The starting design was a 64-residue helical minibinder set against a response regulator from Bacillaceae.

Target sequence: MGKKMMYIVDDQMGIRFLLKEIILDAGYEVKEFENGQDMLKECETGQPAFVFVDYNMPFMNGRQVAEELEKRFGEETGVCIMSGFTIQETDLKETPSNVKKFLEKPFDVAEIKSLLKQHVSQDVQ

Starting binder: PPIPEAEVERLIDLMMAAMAKHAEHGEPYAGMSDAEKRAELRRFIRDSNNAPWIERQTQDLLDR

The predicted pose of the binder on its target:
Amino acid sequence: MGKKMMYIVDDQMGIRFLLKEIILDAGYEVKEFENGQDMLKECETGQPAFVFVDYNMPFMNGRQVAEELEKRFGEETGVCIMSGFTIQETDLKETPSNVKKFLEKPFDVAEIKSLLKQHVSQDVQ
Amino acid sequence: PPIPEAEVERLIDLMMAAMAKHAEHGEPYAGMSDAEKRAELRRFIRDSNNAPWIERQTQDLLDR
């Protein structure tokens, strides 16, 4: 029985570090990416259990990343889209089915752990 | 209001300490100099502009 692998996609090292440590403490493995393209390339040889992706990224935003993940893995890999205070109405209405949560920044430990418990398989404990 | 420069520097030091404490968890930033790491942390701190949140999360990691 191996630990479930989580991917983090955010161009800010500070966000990736804080989130990674929360996820590791919850008992999961983590891979970090600065952009969606690099993460999707890793998906050619692996499949994460869950992905945290920043919405506001140049070239490929978090919704577009979720769409590509849906094409590859359907709902087998859930997605949390992270954003600042503003969530676009159009994104709320046409969100890919694999998106399980929009998470506003700032986030905290309890919020991340609750999200993982709710949306990730319980093989790790 | 922007986080005072002295507090930005303190938060950078705090986060650098937390990253060092948890270095065995892998370092995706392992090819970066300390100066480069500090520059990235400065950008994050300024973009977030939320000193209490950054300090709370970082102190949590230092306490583990």

The binder lay across a target helix, with Met19 against the target's Met13 and Phe17, and Phe44 against its Gly14, Ile15 and Leu18. The binder's Trp53 reached a neighbouring target loop at Pro106 and Phe107, while Arg43 and Arg64 formed salt bridges with the target's Asp11 and Asp25, respectively. All structures and effects on binding here came from computation, not experiment. Each variant was built on the template, the best design up to that point.

## Variant 1: Pro28Leu

In predicted binding, Pro28Leu was neither a gain nor a loss. Leucine kept this loop position's contact with the target's Glu32 and also reached Lys20. Both are charged, so they probably offered a hydrophobic side chain little reward. The template kept proline.

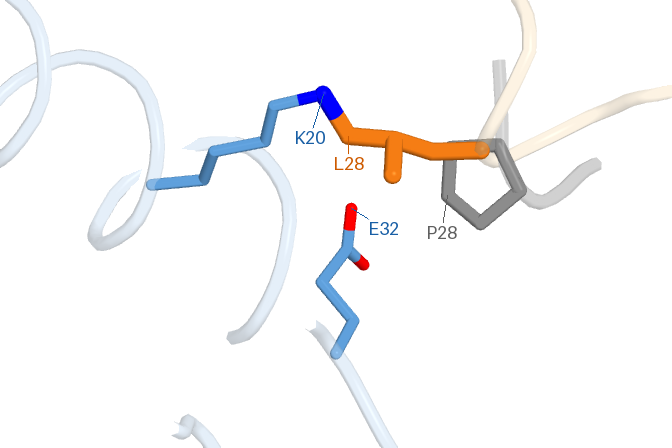
Pro28Leu beside the target's Lys20 and Glu32, with the old side chain gray, the new one orange and target residues blue. Here and below, any dashes link polar atoms that lie close in one sampled model; only those that persist from model to model count as bonds in the text.

## Variant 2: Thr58Met

Once Thr58Met was made, the modelled interaction weakened. Threonine, in the fourth helix, had grazed the target's Leu18, whereas methionine rested against Phe17. That seemingly favorable contact did not explain the loss, and the change was dropped.

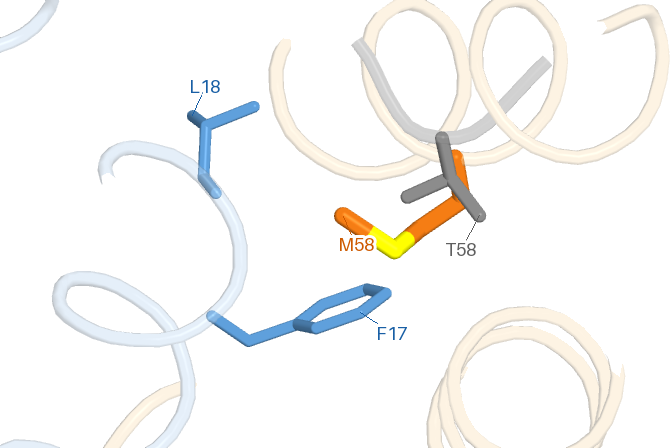
Thr58Met near the target's Phe17 and Leu18.

## Variant 3: Lys37Glu

Lys37Glu left predicted engagement comparable to the template's. Either side chain only brushed the target's Met13, although the binder's Met32 lost its contact there. Charge seemed to matter little at this spot in the third helix, and lysine stayed.

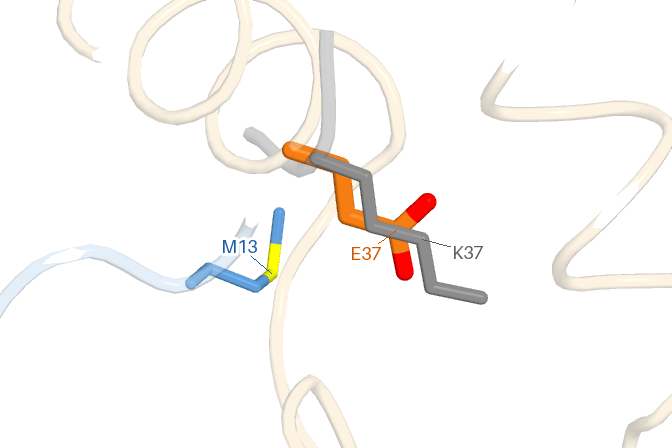
Lys37Glu near the target's Met13.

## Variant 4: His22Phe + Ser48Met

His22Phe + Ser48Met was a predicted improvement and became the template. In the binder's loop, histidine had touched only the target's Glu21, while phenylalanine also reached Phe17. In the third helix, methionine met the target's Lys105 and Pro106, where serine had made no lasting contact. Either could have helped by burying more nonpolar surface.

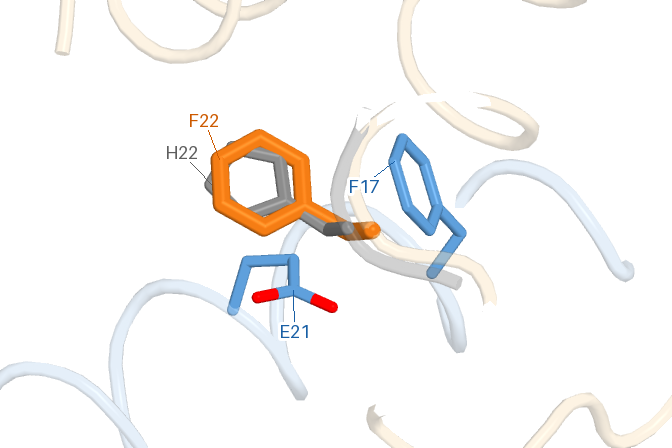
His22Phe beside the target's Phe17 and Glu21.

## Variant 5: Arg43Glu + Leu61Met

With Arg43Glu + Leu61Met, the computed interaction was undermined. Glutamate lost arginine's hydrogen bond to the backbone of the target's Asp11 and put a negative charge in an acidic neighbourhood. Methionine kept leucine's contacts with the target's Phe17 and Glu21 and added Leu18. The charge reversal was a plausible cause, but was not tested alone. Neither change was kept.

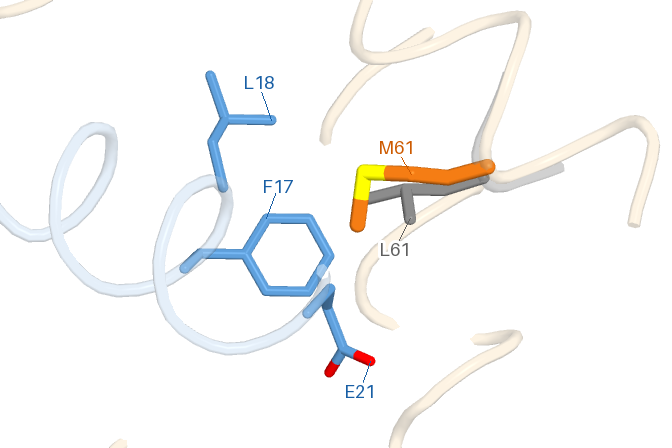
Leu61Met among the target's Phe17, Leu18 and Glu21.

## Variant 6: Tyr29Ile

Predicted binding with Tyr29Ile matched the template's. This loop position traded the target's Met13 for Glu34, while the binder's Pro28 and Lys37 picked up Met13, perhaps compensating. Tyrosine was retained.

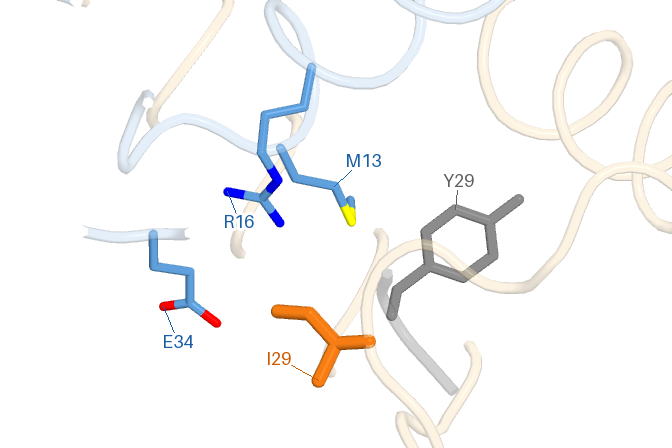
Tyr29Ile near the target's Met13, Arg16 and Glu34.

## Variant 7: Met15Phe + Gly26Leu + Arg46Glu

Met15Phe + Gly26Leu + Arg46Glu was a step forward in modelled binding, and all three changes entered the template. In the first helix, methionine had touched only the target's Leu18, but phenylalanine spanned Gly14, Phe17 and Leu18. Glycine's lack of a side chain probably left room for the ring.

Leucine at position 26 exchanged a backbone hydrogen bond to the target's Lys20 for contact with Phe17. The binder's His25 took over that bond, and its Tyr29 gained hydrogen bonds to the target's Lys20 and Glu32. Position 46 had no steady contact before or after. Better coverage of the hydrophobic patch was a likely benefit, though no single change could be credited.

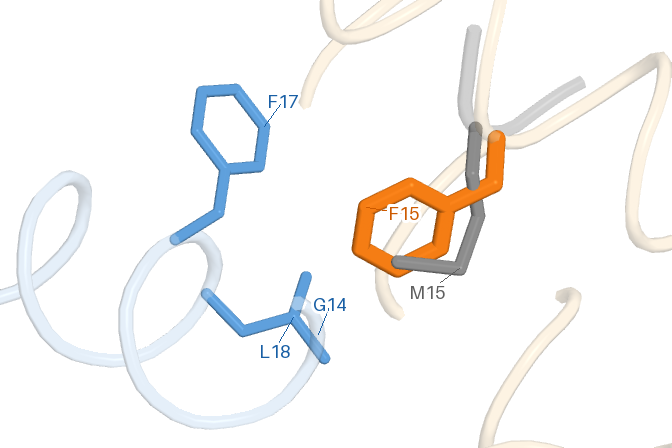
Met15Phe against the target's Gly14, Phe17 and Leu18.

## Variant 8: Tyr29Asp + Gln57Phe + Asp63Ala

Once Tyr29Asp + Gln57Phe + Asp63Ala was introduced, the predicted interaction weakened sharply, and the template stood. Aspartate gave up tyrosine's hydrogen bonds and its contact with the target's Phe17. It gained a salt bridge with the target's Arg16 but sat near the like-charged Glu32 and Glu34. Since uncharged isoleucine had been tolerated on an earlier template, repulsion was a reasonable suspect.

Phenylalanine at position 57 extended from the target's Leu18 to Glu21, Ile22 and Val109, and may have crowded the interface. Position 63 stayed clear of the target.

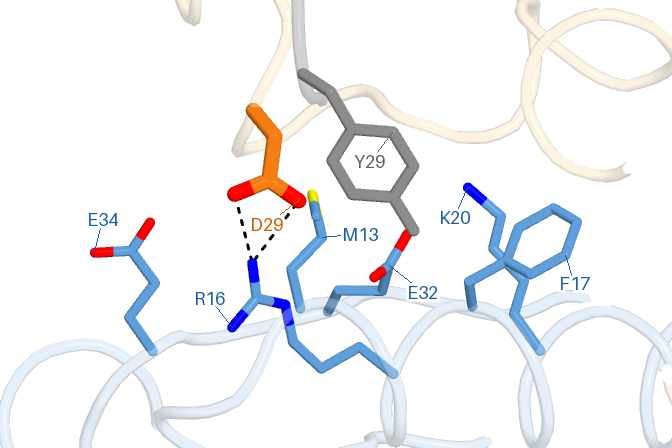
Tyr29Asp among the target's Met13, Arg16, Phe17, Lys20, Glu32 and Glu34.

## Variant 9: Phe15Leu + Leu41Phe + Phe44Lys

Phe15Leu + Leu41Phe + Phe44Lys greatly reduced predicted engagement and was discarded. The variant could not be placed reliably, so its contacts were unknown. In the template, the binder's Phe15 and Phe44 flanked the target's Gly14, and Leu41 touched its Met13. Removing both rings, enlarging the leucine and bringing a charge to this nonpolar surface could each have contributed.

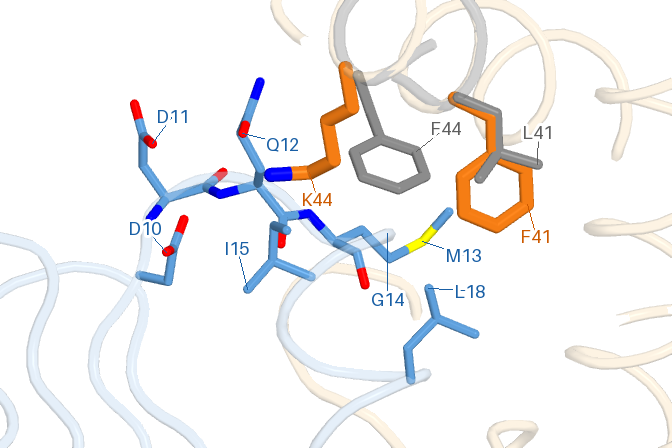
Phe44Lys and Leu41Phe laid onto the template's pose, near the target's Met13, Gly14, Ile15 and Leu18.

## Variant 10: Phe22Asn + Trp53Ile

In computed binding, Phe22Asn + Trp53Ile was a large step backward and was not adopted. Asparagine touched the target's Glu21 but no longer Phe17. Tryptophan had covered the target's Leu18, Pro106 and Phe107 and hydrogen-bonded to the Phe107 backbone, whereas isoleucine reached only Pro106. The binder's Gln57 took up that bond, but probably could not replace the broad ring.

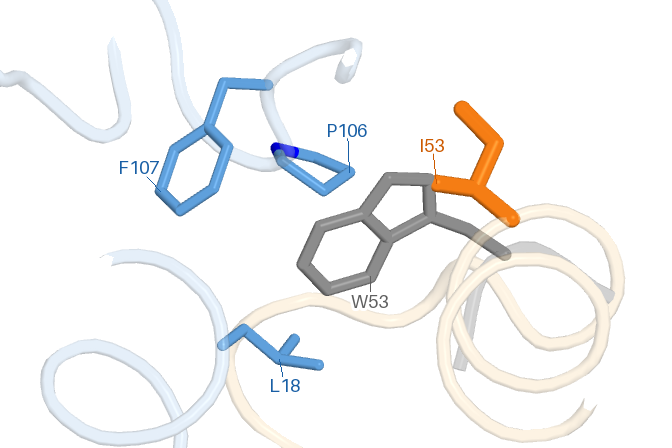
Trp53Ile beside the target's Leu18, Pro106 and Phe107.

## Variant 11: Phe15Met + Phe22His + Met48Thr

After Phe15Met + Phe22His + Met48Thr, the modelled interaction was much weaker, so the template remained. Positions 15 and 22 both lost the target's Phe17, position 15 also lost Gly14, and threonine fell short of Lys105 and Pro106. This largely undid earlier changes, suggesting that their added coverage mattered collectively.

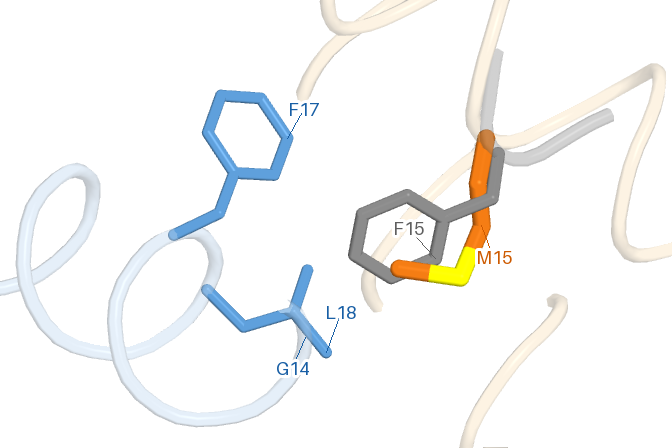
Phe15Met beside the target's Gly14, Phe17 and Leu18.

## Variant 12: Phe15Trp + Met48Ser + Leu61Ile

Phe15Trp + Met48Ser + Leu61Ile cut predicted engagement severely and was set aside. Tryptophan kept the target's Gly14 and Leu18 but missed Phe17, so a larger ring did not mean wider coverage. Serine touched the target's Phe85 instead of Lys105 and Pro106, and isoleucine lost Glu21. The binder's Arg64 also lost its salt bridge with the target's Asp25, leaving several possible causes.

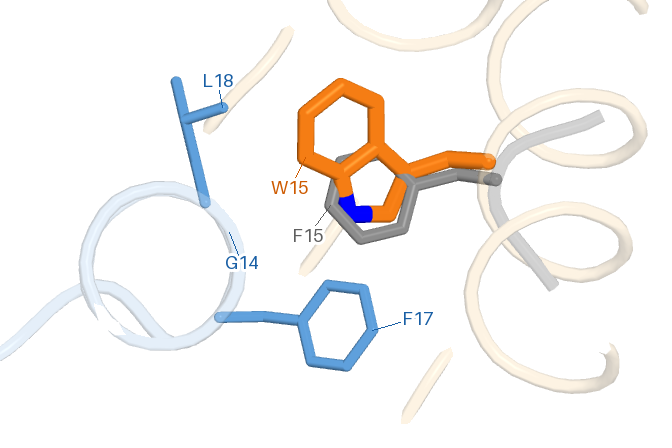
Phe15Trp beside the target's Gly14, Phe17 and Leu18.

## Variant 13: Val8Leu

Val8Leu brought no real change in expected binding, and valine stayed. Neither side chain in the first helix held contact with the target. The binder's Arg43 lost its bonds to the target's Asp11 without evident cost, suggesting that the pairing was dispensable.

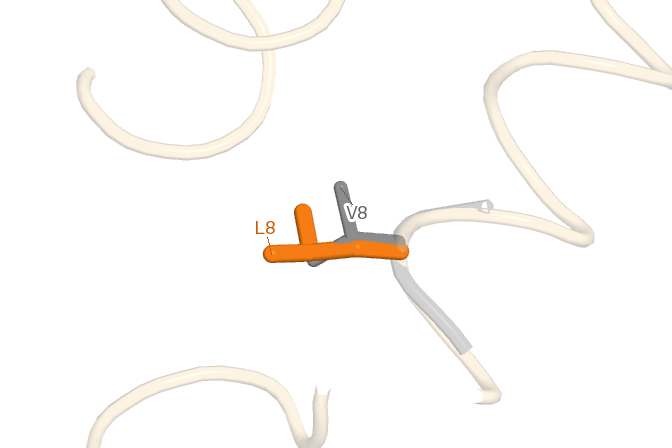
Val8Leu, with no target residue close enough to draw.

## Variant 14: Ala23Pro

Once Ala23Pro was made, the predicted interaction strengthened, and this variant became the template. Neither residue steadily touched the target, and the binder's Phe22 actually loosened from the target's Phe17 and Glu21, so contacts did not explain the gain. Proline often suits the start of a helix and may have steadied the binder's second one.

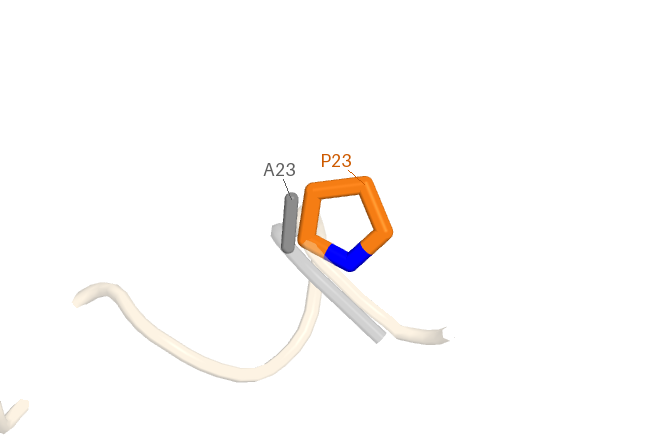
Ala23Pro, with no target residue within drawing range.

## Variant 15: Trp53Leu + Leu61Val

With Trp53Leu + Leu61Val, computed engagement fell steeply, and both changes were rejected. No dependable placement emerged. Leucine lacks the ring and hydrogen-bond donor that tryptophan had presented to the target's Pro106 and Phe107, and valine has less reach toward its Phe17 and Glu21. Together they may have loosened the fourth helix's hold.

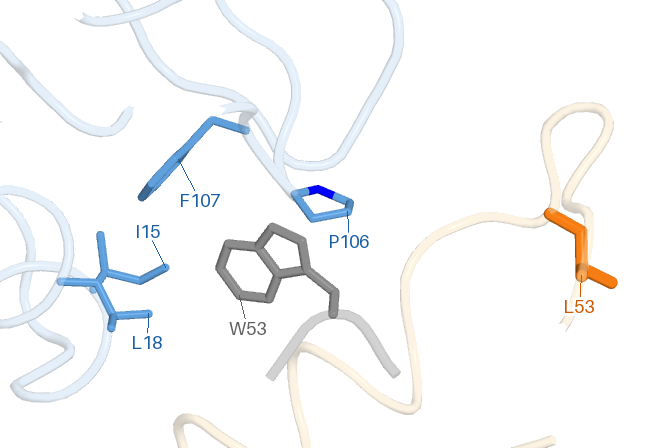
Trp53Leu laid onto the template's pose, near the target's Ile15, Leu18, Pro106 and Phe107.

## Variant 16: Phe22Gln + Arg43Asn + Phe44Leu

Phe22Gln + Arg43Asn + Phe44Leu was a step backward in predicted binding and was not carried forward. Positions 22 and 43 had only faint target contacts to lose. Leucine kept the target's Gly14 and Ile15 but lost Gln12. The binder's Asp47 also lost its hydrogen bond to that glutamine, and Met48 left the target's Pro106. The smaller side chain at position 44 may have seated the third helix less well.

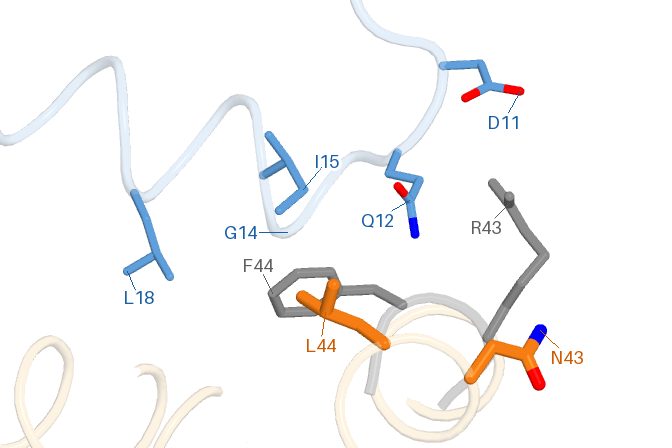
Phe44Leu and Arg43Asn near the target's Asp11, Gln12, Gly14, Ile15 and Leu18.

## The final design

The best design was variant 14, carrying Met15Phe + His22Phe + Ala23Pro + Gly26Leu + Arg46Glu + Ser48Met. Its interface was modelled with confidence, and its predicted binding was far better than the starting design's.

Final binder: PPIPEAEVERLIDLFMAAMAKFPEHLEPYAGMSDAEKRAELRRFIEDMNNAPWIERQTQDLLDR

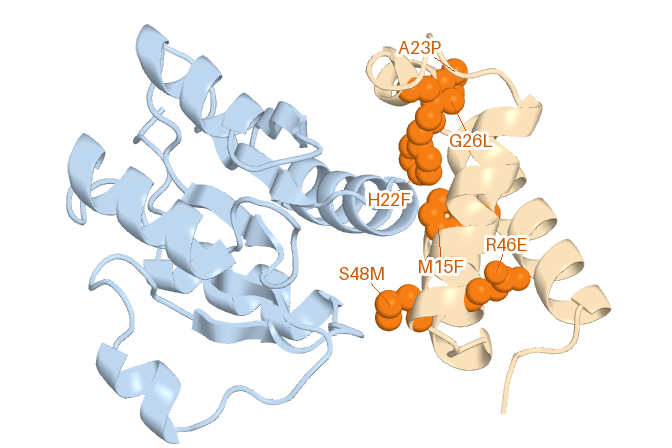
The final complex, with the target pale blue, the binder pale orange and side chains that differ from the start as orange spheres.

## What this target wants

The predictions favored hydrophobic coverage of the target's Met13, Gly14, Ile15, Phe17 and Leu18. On the binder, that meant phenylalanine at positions 15 and 44, supported by Met19, Leu26, Leu41 and Leu61. The target's loop from Lys105 to Phe107 was best served by a long nonpolar side chain at binder position 48 and tryptophan at 53, which supplied both a broad ring and a hydrogen bond. Most of these preferences were inferred from combined changes.

At the rim, the favored design had Tyr29 hydrogen-bonding to the target's Lys20 and Glu32, His25 to its Lys20 and Glu21, and Asp47 to its Gln12, while Arg64 paired with its Asp25. Proline was favored at binder position 23, despite making no steady contact.

The predictions argued against methionine at binder position 58. Less directly, they discouraged replacing Phe15, shrinking positions 44, 48 or 53, putting a charge on the hydrophobic patch, and placing acidic side chains near the target's Asp11, Glu32 or Glu34.